# Fitting a nanobody to a MarR-type protein

A lysine reaches out from one helix of this target, with an aspartate and a phenylalanine from our nanobody gathered around it. The target is an HTH marR-type domain-containing protein from Gammaproteobacteria, and the site is mostly helical, with a short loop at one edge.

Target sequence: MKPSRSATGIILLQAKLAARMSRKISNHLSLHGVSLTEYLALHYIASAGQPEISRILLAENLEMSASGVTRLLAPMEKNNLVERTRNPRDARQSQVRLTGPGKQVYQEASVSFQDTANDMIGELPEETASALHAWFKQMLR

Starting nanobody: QVQLQESGGGLVQAGGSLRLSCAVSGIILSSYSFYWYRQAPGKQRELVAIIFSDGVTGYADSAKGRFTISRDNTKNTVYLQMDNLKPEDTAVYYCNAVKGDDEYWGQGTQVTVSS

Backbone model:
Amino acid sequence: MKPSRSATGIILLQAKLAARMSRKISNHLSLHGVSLTEYLALHYIASAGQPEISRILLAENLEMSASGVTRLLAPMEKNNLVERTRNPRDARQSQVRLTGPGKQVYQEASVSFQDTANDMIGELPEETASALHAWFKQMLR
Amino acid sequence: QVQLQESGGGLVQAGGSLRLSCAVSGIILSSYSFYWYRQAPGKQRELVAIIFSDGVTGYADSAKGRFTISRDNTKNTVYLQMDNLKPEDTAVYYCNAVKGDDEYWGQGTQVTVSS
């Protein structure tokens, strides 16, 4: 099959790959009671470099609107995966942190996510993996 | 630039202990979450332990009760204490640092547990 080198062709393949990954990953993540988007939220909260992350930064990481993040977090809070805290210096600003159960779910779901990713991607040569990583980082700037 | 260098692996008898170290440079240790992974020949890489940036830890079922992840911010080093080792713990162990979309890997250290 001839690969497309056009920008259009690359984006179409990426979109199809993303849909395939979402379907397979969601199947494995259901064992942990989280959607792919909920898992990504757990990931960005857990890896923020500090115990809490602002909802604004979380929205940026998830590529979602602020209202979208609010709707996402509501069921996660109800299920005791995350909790909101008020900024004592600005009562109108809220931050989000993982609960103890949220950290446990994230750790367990990360195993399932990694198993699925390994199954889908297989083994990449080091040169290819490095090039892809550099390309994605550049595109996400 | 960021470097993660694992050390402390080697050959050990079943029931023994090893302490792995991951020396870190180029980042502030307390800003990252750290993971230990292992990969046995012919098997997929698996998560063993995690330490979040706030110091809370988590473990895979295979590691609970035997392994302890910790860190020392003054030495810029993350540790994996492995006790009561079994032949099935034989693998290359990797240190992994994560903050948002940024991640870094070490080169790995071999642990071999003989019966």

Numbering runs sequentially along each chain, without an antibody scheme. Every structure and every effect on binding described here is a computational prediction, not a measurement.

At the outset, the nanobody's CDR2 surrounds that lysine, Lys103, while CDR1 meets the target's Ala46 and Tyr106. CDR3 reaches His43, Tyr44, Ser47 and Lys137. Each variant mutates the nanobody and is compared with the template, meaning the best design so far.

## 1. Tyr35Phe

Tyr35Phe, in CDR1, is expected to enhance affinity. The tyrosine hydrogen-bonds to the target's Tyr106, whereas phenylalanine, lacking the hydroxyl, simply rests against it. The nanobody's Tyr37 also gains a hydrogen bond to the target's Gln114. Perhaps the hydroxyl's bond does not repay the cost of shedding water. Phe35 joins the template.

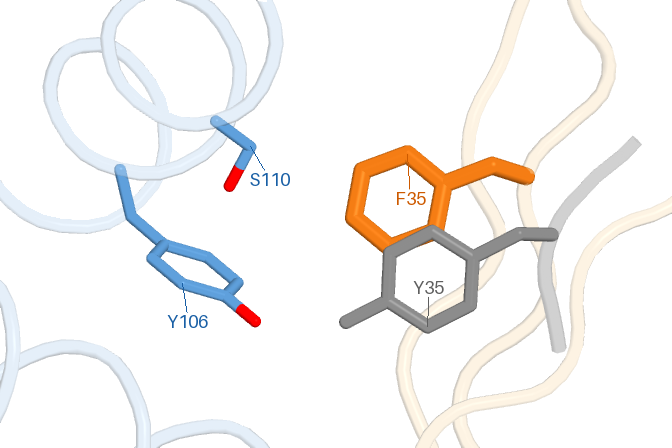
Tyr35Phe beside Tyr106 and Ser110, with the old side chain in gray, the new one in orange and target residues in blue. Dashes in these pictures mark polar contacts in a single prediction; the text counts only contacts that most of the models share.

## 2. Val56Asp

Val56Asp ranks higher. This CDR2 valine lies against the target's Lys103 but offers nothing to its charged tip. Aspartate keeps the contact and adds a salt bridge, so a polar partner for the lysine is the likely benefit. Asp56 is carried forward.

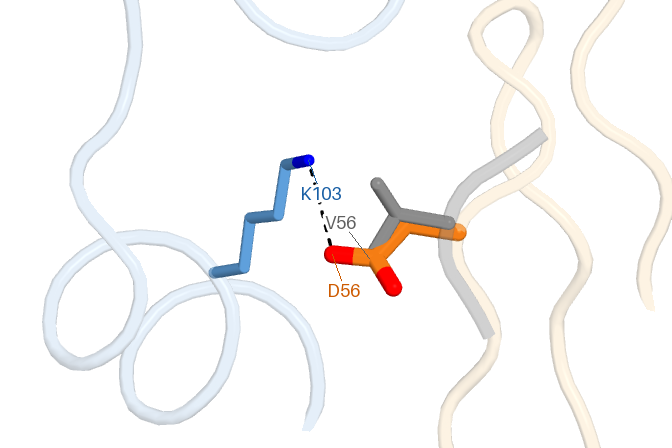
Val56Asp with the target's Lys103.

## 3. Asp54Arg

With Asp54Arg, affinity is expected to fall sharply. The CDR2 aspartate forms a salt bridge with the target's Lys103, but the arginine variant cannot be placed reliably, so its contacts are unknown. A bulky positive side chain beside a positive lysine is a plausible cause. Asp54 stays.

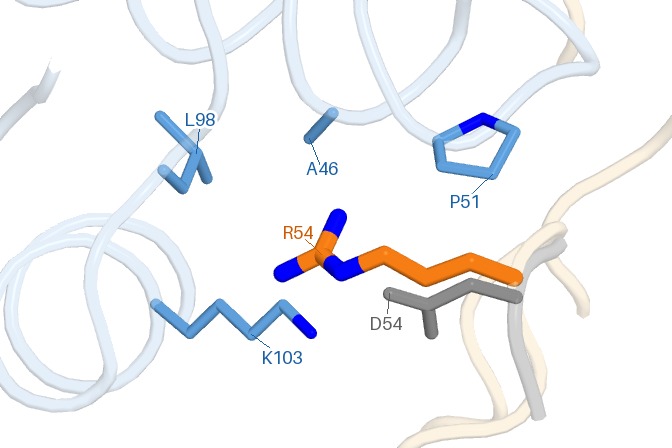
Asp54Arg laid onto the template's pose, with the target's Ala46, Pro51, Leu98 and Lys103.

## 4. Asp54Glu

Asp54Glu ranks about level with the template. Glutamate preserves the salt bridge to Lys103 and touches the target's loop at Pro51. Set beside the arginine result, this suggests that charge matters more here than exact length. The template keeps aspartate.

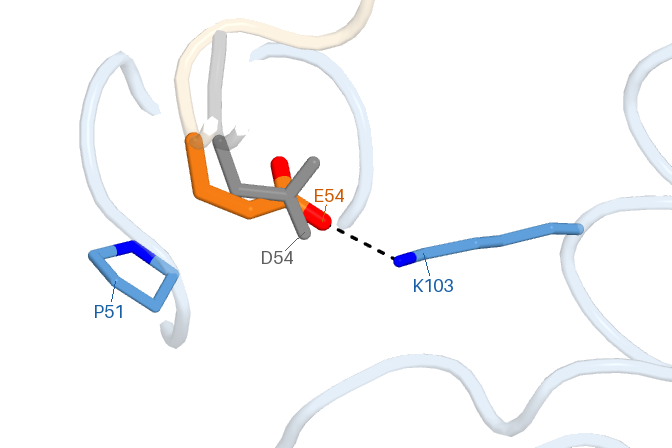
Asp54Glu with the target's Pro51 and Lys103.

## 5. Gly100Ser

Gly100Ser, in CDR3, leaves predicted affinity essentially unchanged. Glycine uses its backbone to hydrogen-bond with the target's His43 and Ser47, and serine does the same. It adds contact with the target's Tyr44, while the nanobody's Ile50 loses contact with Gln107. The mutation is not adopted.

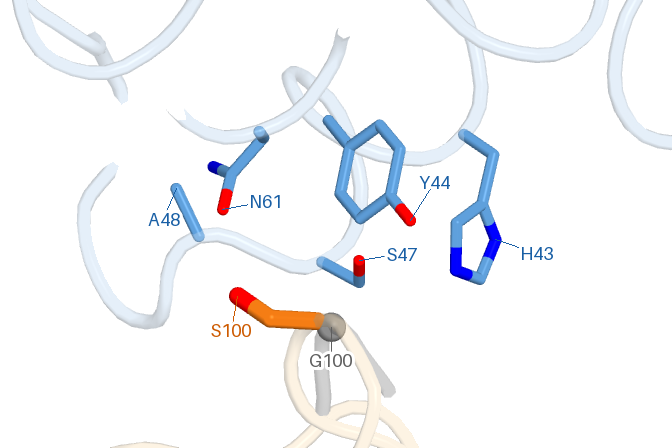
Gly100Ser among the target's His43, Tyr44, Ser47, Ala48 and Asn61.

## 6. Ile50Lys

Ile50Lys ranks far lower. This CDR2 isoleucine leans on the target's Gln107, while lysine gives up that contact and only grazes Tyr106. The likely problem is trading a snug hydrophobic group for a charge with no partner. Ile50 remains.

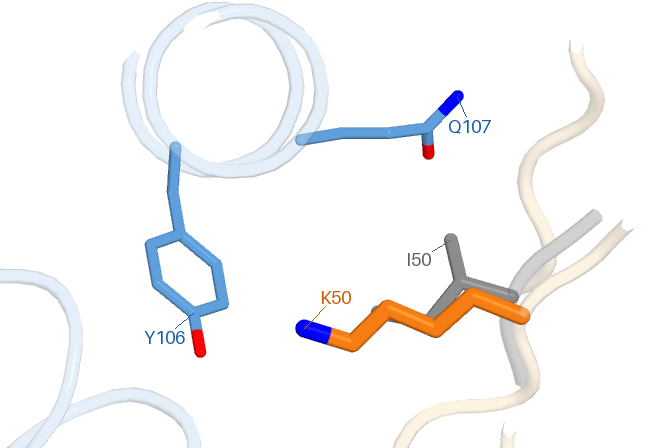
Ile50Lys near the target's Tyr106 and Gln107.

## 7. Tyr59Gln

Little change in affinity is expected from Tyr59Gln. In the template, this CDR2 tyrosine only brushes the target's Gln107. Glutamine hydrogen-bonds to it through the nanobody backbone, as tyrosine does in the starting design, so the bond seems to need neither side chain in particular. Tyr59 is retained.

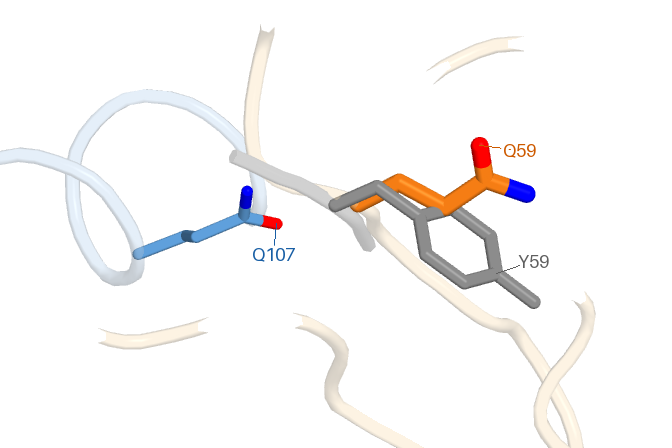
Tyr59Gln with the target's Gln107.

## 8. Gly100His

Gly100His is expected to reduce affinity. Histidine keeps backbone hydrogen bonds to the target's His43 and Ser47 and adds contact with Tyr44 and Ala48. However, glycine's backbone-to-backbone bond with Ser47 gives way to one made by the histidine side chain. The ring may be too large to let the loop sit as before, and Gly100 stays.

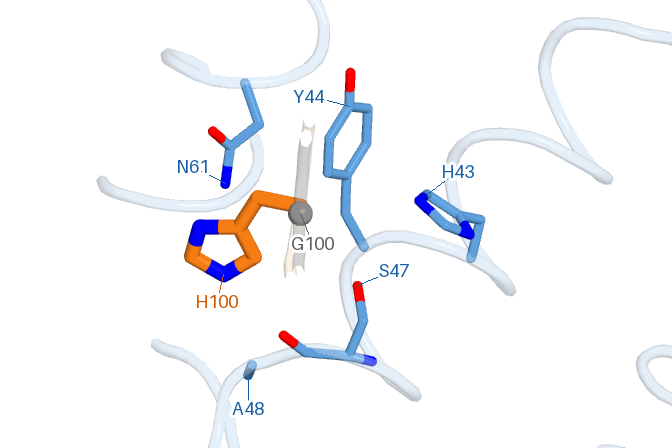
Gly100His among the target's His43, Tyr44, Ser47, Ala48 and Asn61.

## 9. Gly100Thr

Gly100Thr ranks alongside the template. Like serine, threonine touches the target's Tyr44 and preserves glycine's bonds to His43 and Ser47, including the backbone-to-backbone one. Small side chains appear to fit here without adding much, so the template is unchanged.

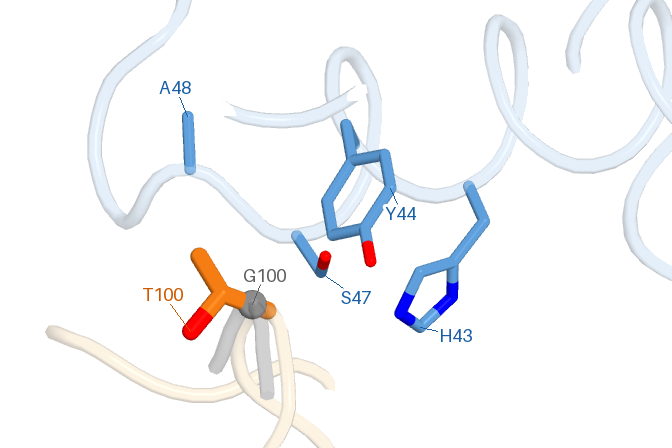
Gly100Thr with the target's His43, Tyr44, Ser47 and Ala48.

## 10. Ser33Val

Ser33Val is expected to enhance affinity. This CDR1 serine hydrogen-bonds to the backbone of the target's Ala46 in the starting design, but in the template it only skims Ala46 and Ser47. Valine settles against Ser47.

Nearby, the nanobody's Phe35 gains contact with Ser110 and its Ile50 with Tyr106, although its Ser53 leaves Gly49. A branched hydrophobic group probably fills this space better than an idle hydroxyl. Val33 enters the template.

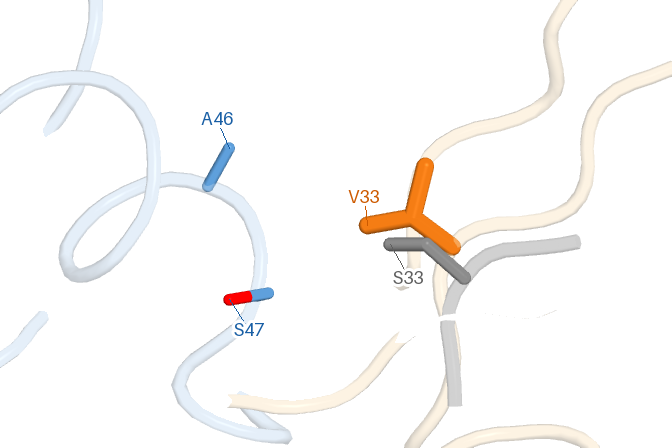
Ser33Val beside the target's Ala46 and Ser47.

## 11. Val33Ile

Val33Ile ranks about the same as the new template. Isoleucine extends valine's contact with the target's Ser47 to Ala46 and Tyr106, while the nanobody's Asp54 loses touch with Pro51. Either branched hydrophobic residue seems to serve, and valine is kept.

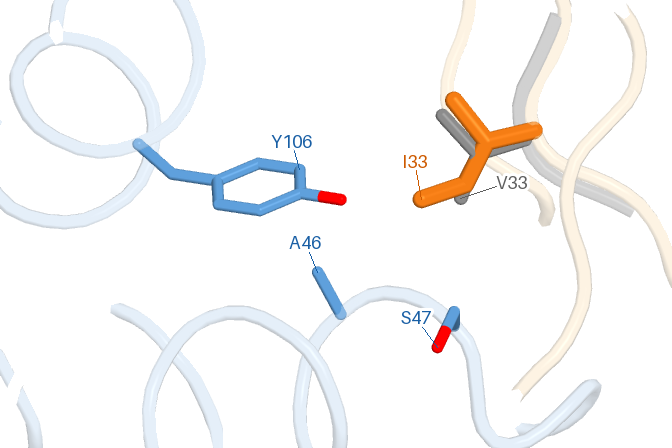
Val33Ile with the target's Ala46, Ser47 and Tyr106.

## 12. Asn96Ser

Predicted affinity hardly moves with Asn96Ser. The asparagine, at the base of CDR3, has only a glancing contact with the target's Gln114, and serine makes no lasting contact at all. The nanobody's Phe35 also slips from Ser110. Neither loss appears costly, and Asn96 stays.

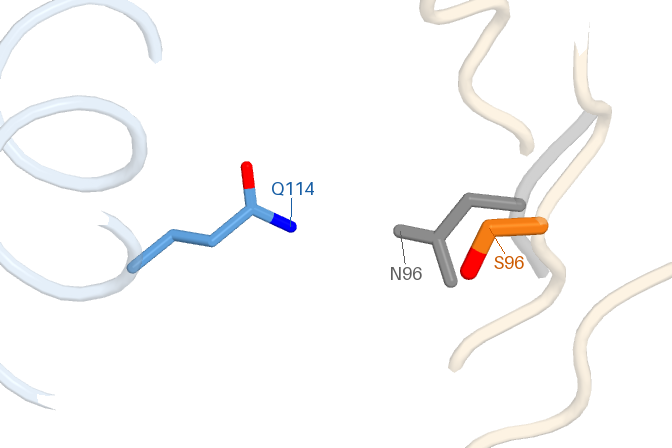
Asn96Ser near the target's Gln114.

## 13. Asp102Lys

Asp102Lys ranks neither clearly higher nor lower. The CDR3 aspartate's salt bridge with the target's Lys137 disappears, and lysine finds no steady partner. Elsewhere, the nanobody's Ser31 gains contact with Gly49 and its Val98 with His43. These gains may compensate, or the bridge may contribute little. The template retains Asp102.

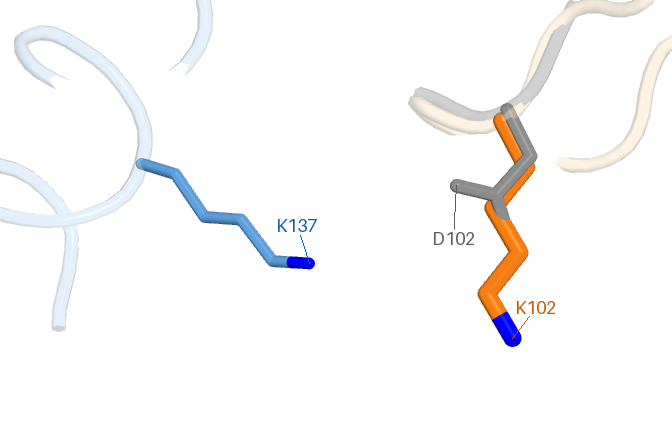
Asp102Lys with the target's Lys137.

## 14. Ser31Arg

Ser31Arg is expected to leave affinity much as it is. Serine in this CDR1 position just reaches the target's Gly49, while arginine lies against it, and the nanobody's Tyr59 regains its backbone bond to Gln107. Arginine forms no salt bridge, which may be why it adds so little. Ser31 remains.

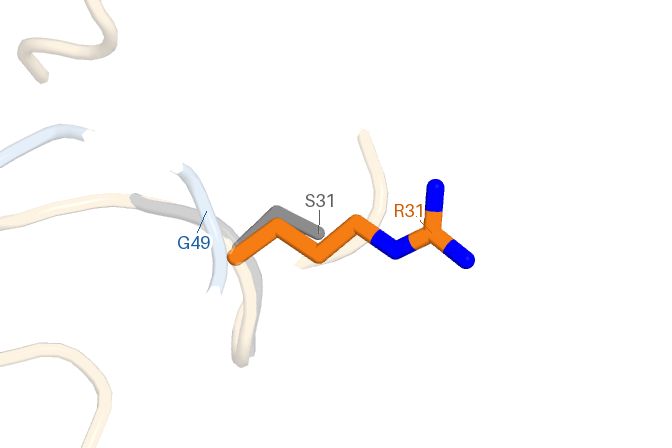
Ser31Arg beside the target's Gly49.

## 15. Val98Ile

The ranking holds steady with Val98Ile. Both side chains make only faint contact from CDR3 with the target's His43 and Ser47, so the extra carbon apparently finds nothing to fill. The nanobody's Phe35 loses contact with Tyr106 without an evident penalty. The mutation is left out.

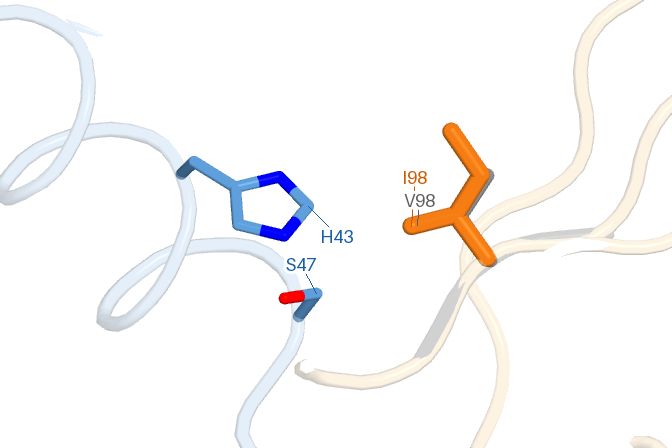
Val98Ile near the target's His43 and Ser47.

## 16. Asp56Ser

For Asp56Ser, no clear change in affinity is expected. Serine replaces aspartate's close contact and salt bridge with a hydrogen bond to the target's Lys103, and the nanobody's Tyr59 recovers its backbone bond to Gln107. Since aspartate outranks valine and serine roughly matches aspartate, a polar partner may be enough here, charged or not. Asp56 stays.

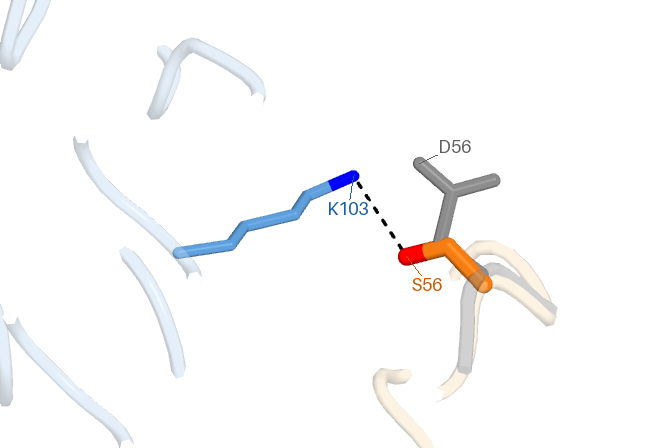
Asp56Ser with the target's Lys103.

## What this target wants

The best design is Ser33Val + Tyr35Phe + Val56Asp. It ranks far higher than the starting nanobody, and its interface is predicted with confidence.

Final nanobody: QVQLQESGGGLVQAGGSLRLSCAVSGIILSSYVFFWYRQAPGKQRELVAIIFSDGDTGYADSAKGRFTISRDNTKNTVYLQMDNLKPEDTAVYYCNAVKGDDEYWGQGTQVTVSS

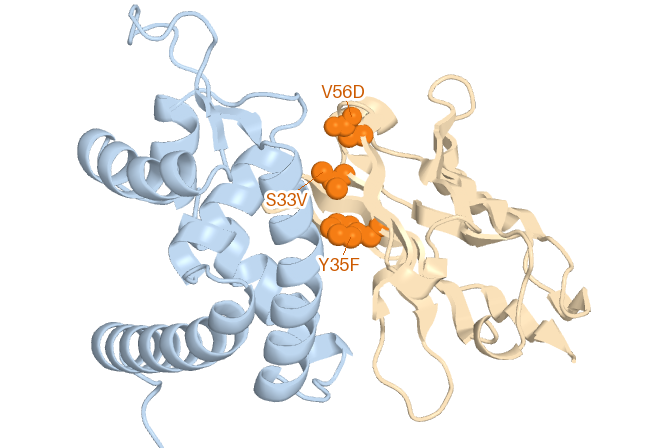
The final complex, with the target in pale blue, the nanobody in pale orange and the side chains that differ from the start as orange spheres.

The predictions favor a hydrophobic patch facing the target's Ser47, Tyr106 and Gln107: valine or isoleucine at nanobody position 33, phenylalanine at 35 and isoleucine at 50. Around the target's Lys103, they favor an acid at position 54 and a polar partner, aspartate or serine, at 56. Position 100 does best with glycine, serine or threonine, which preserve the backbone bonds to His43 and Ser47.

Other nanobody residues support the modelled interface but go untested. Phe52 contacts Ala46, Lys103 and Tyr106, and Asp101 hydrogen-bonds to Tyr44. From the framework, Tyr37 and Trp105 meet Gln114, while Leu47 meets Gln107 and Val111.

Nanobody positions 31, 59, 96, 98 and 102 each tolerate the one substitution tried. What the predictions advise against is a positive charge at 50 or 54, or a side chain as bulky as histidine at 100.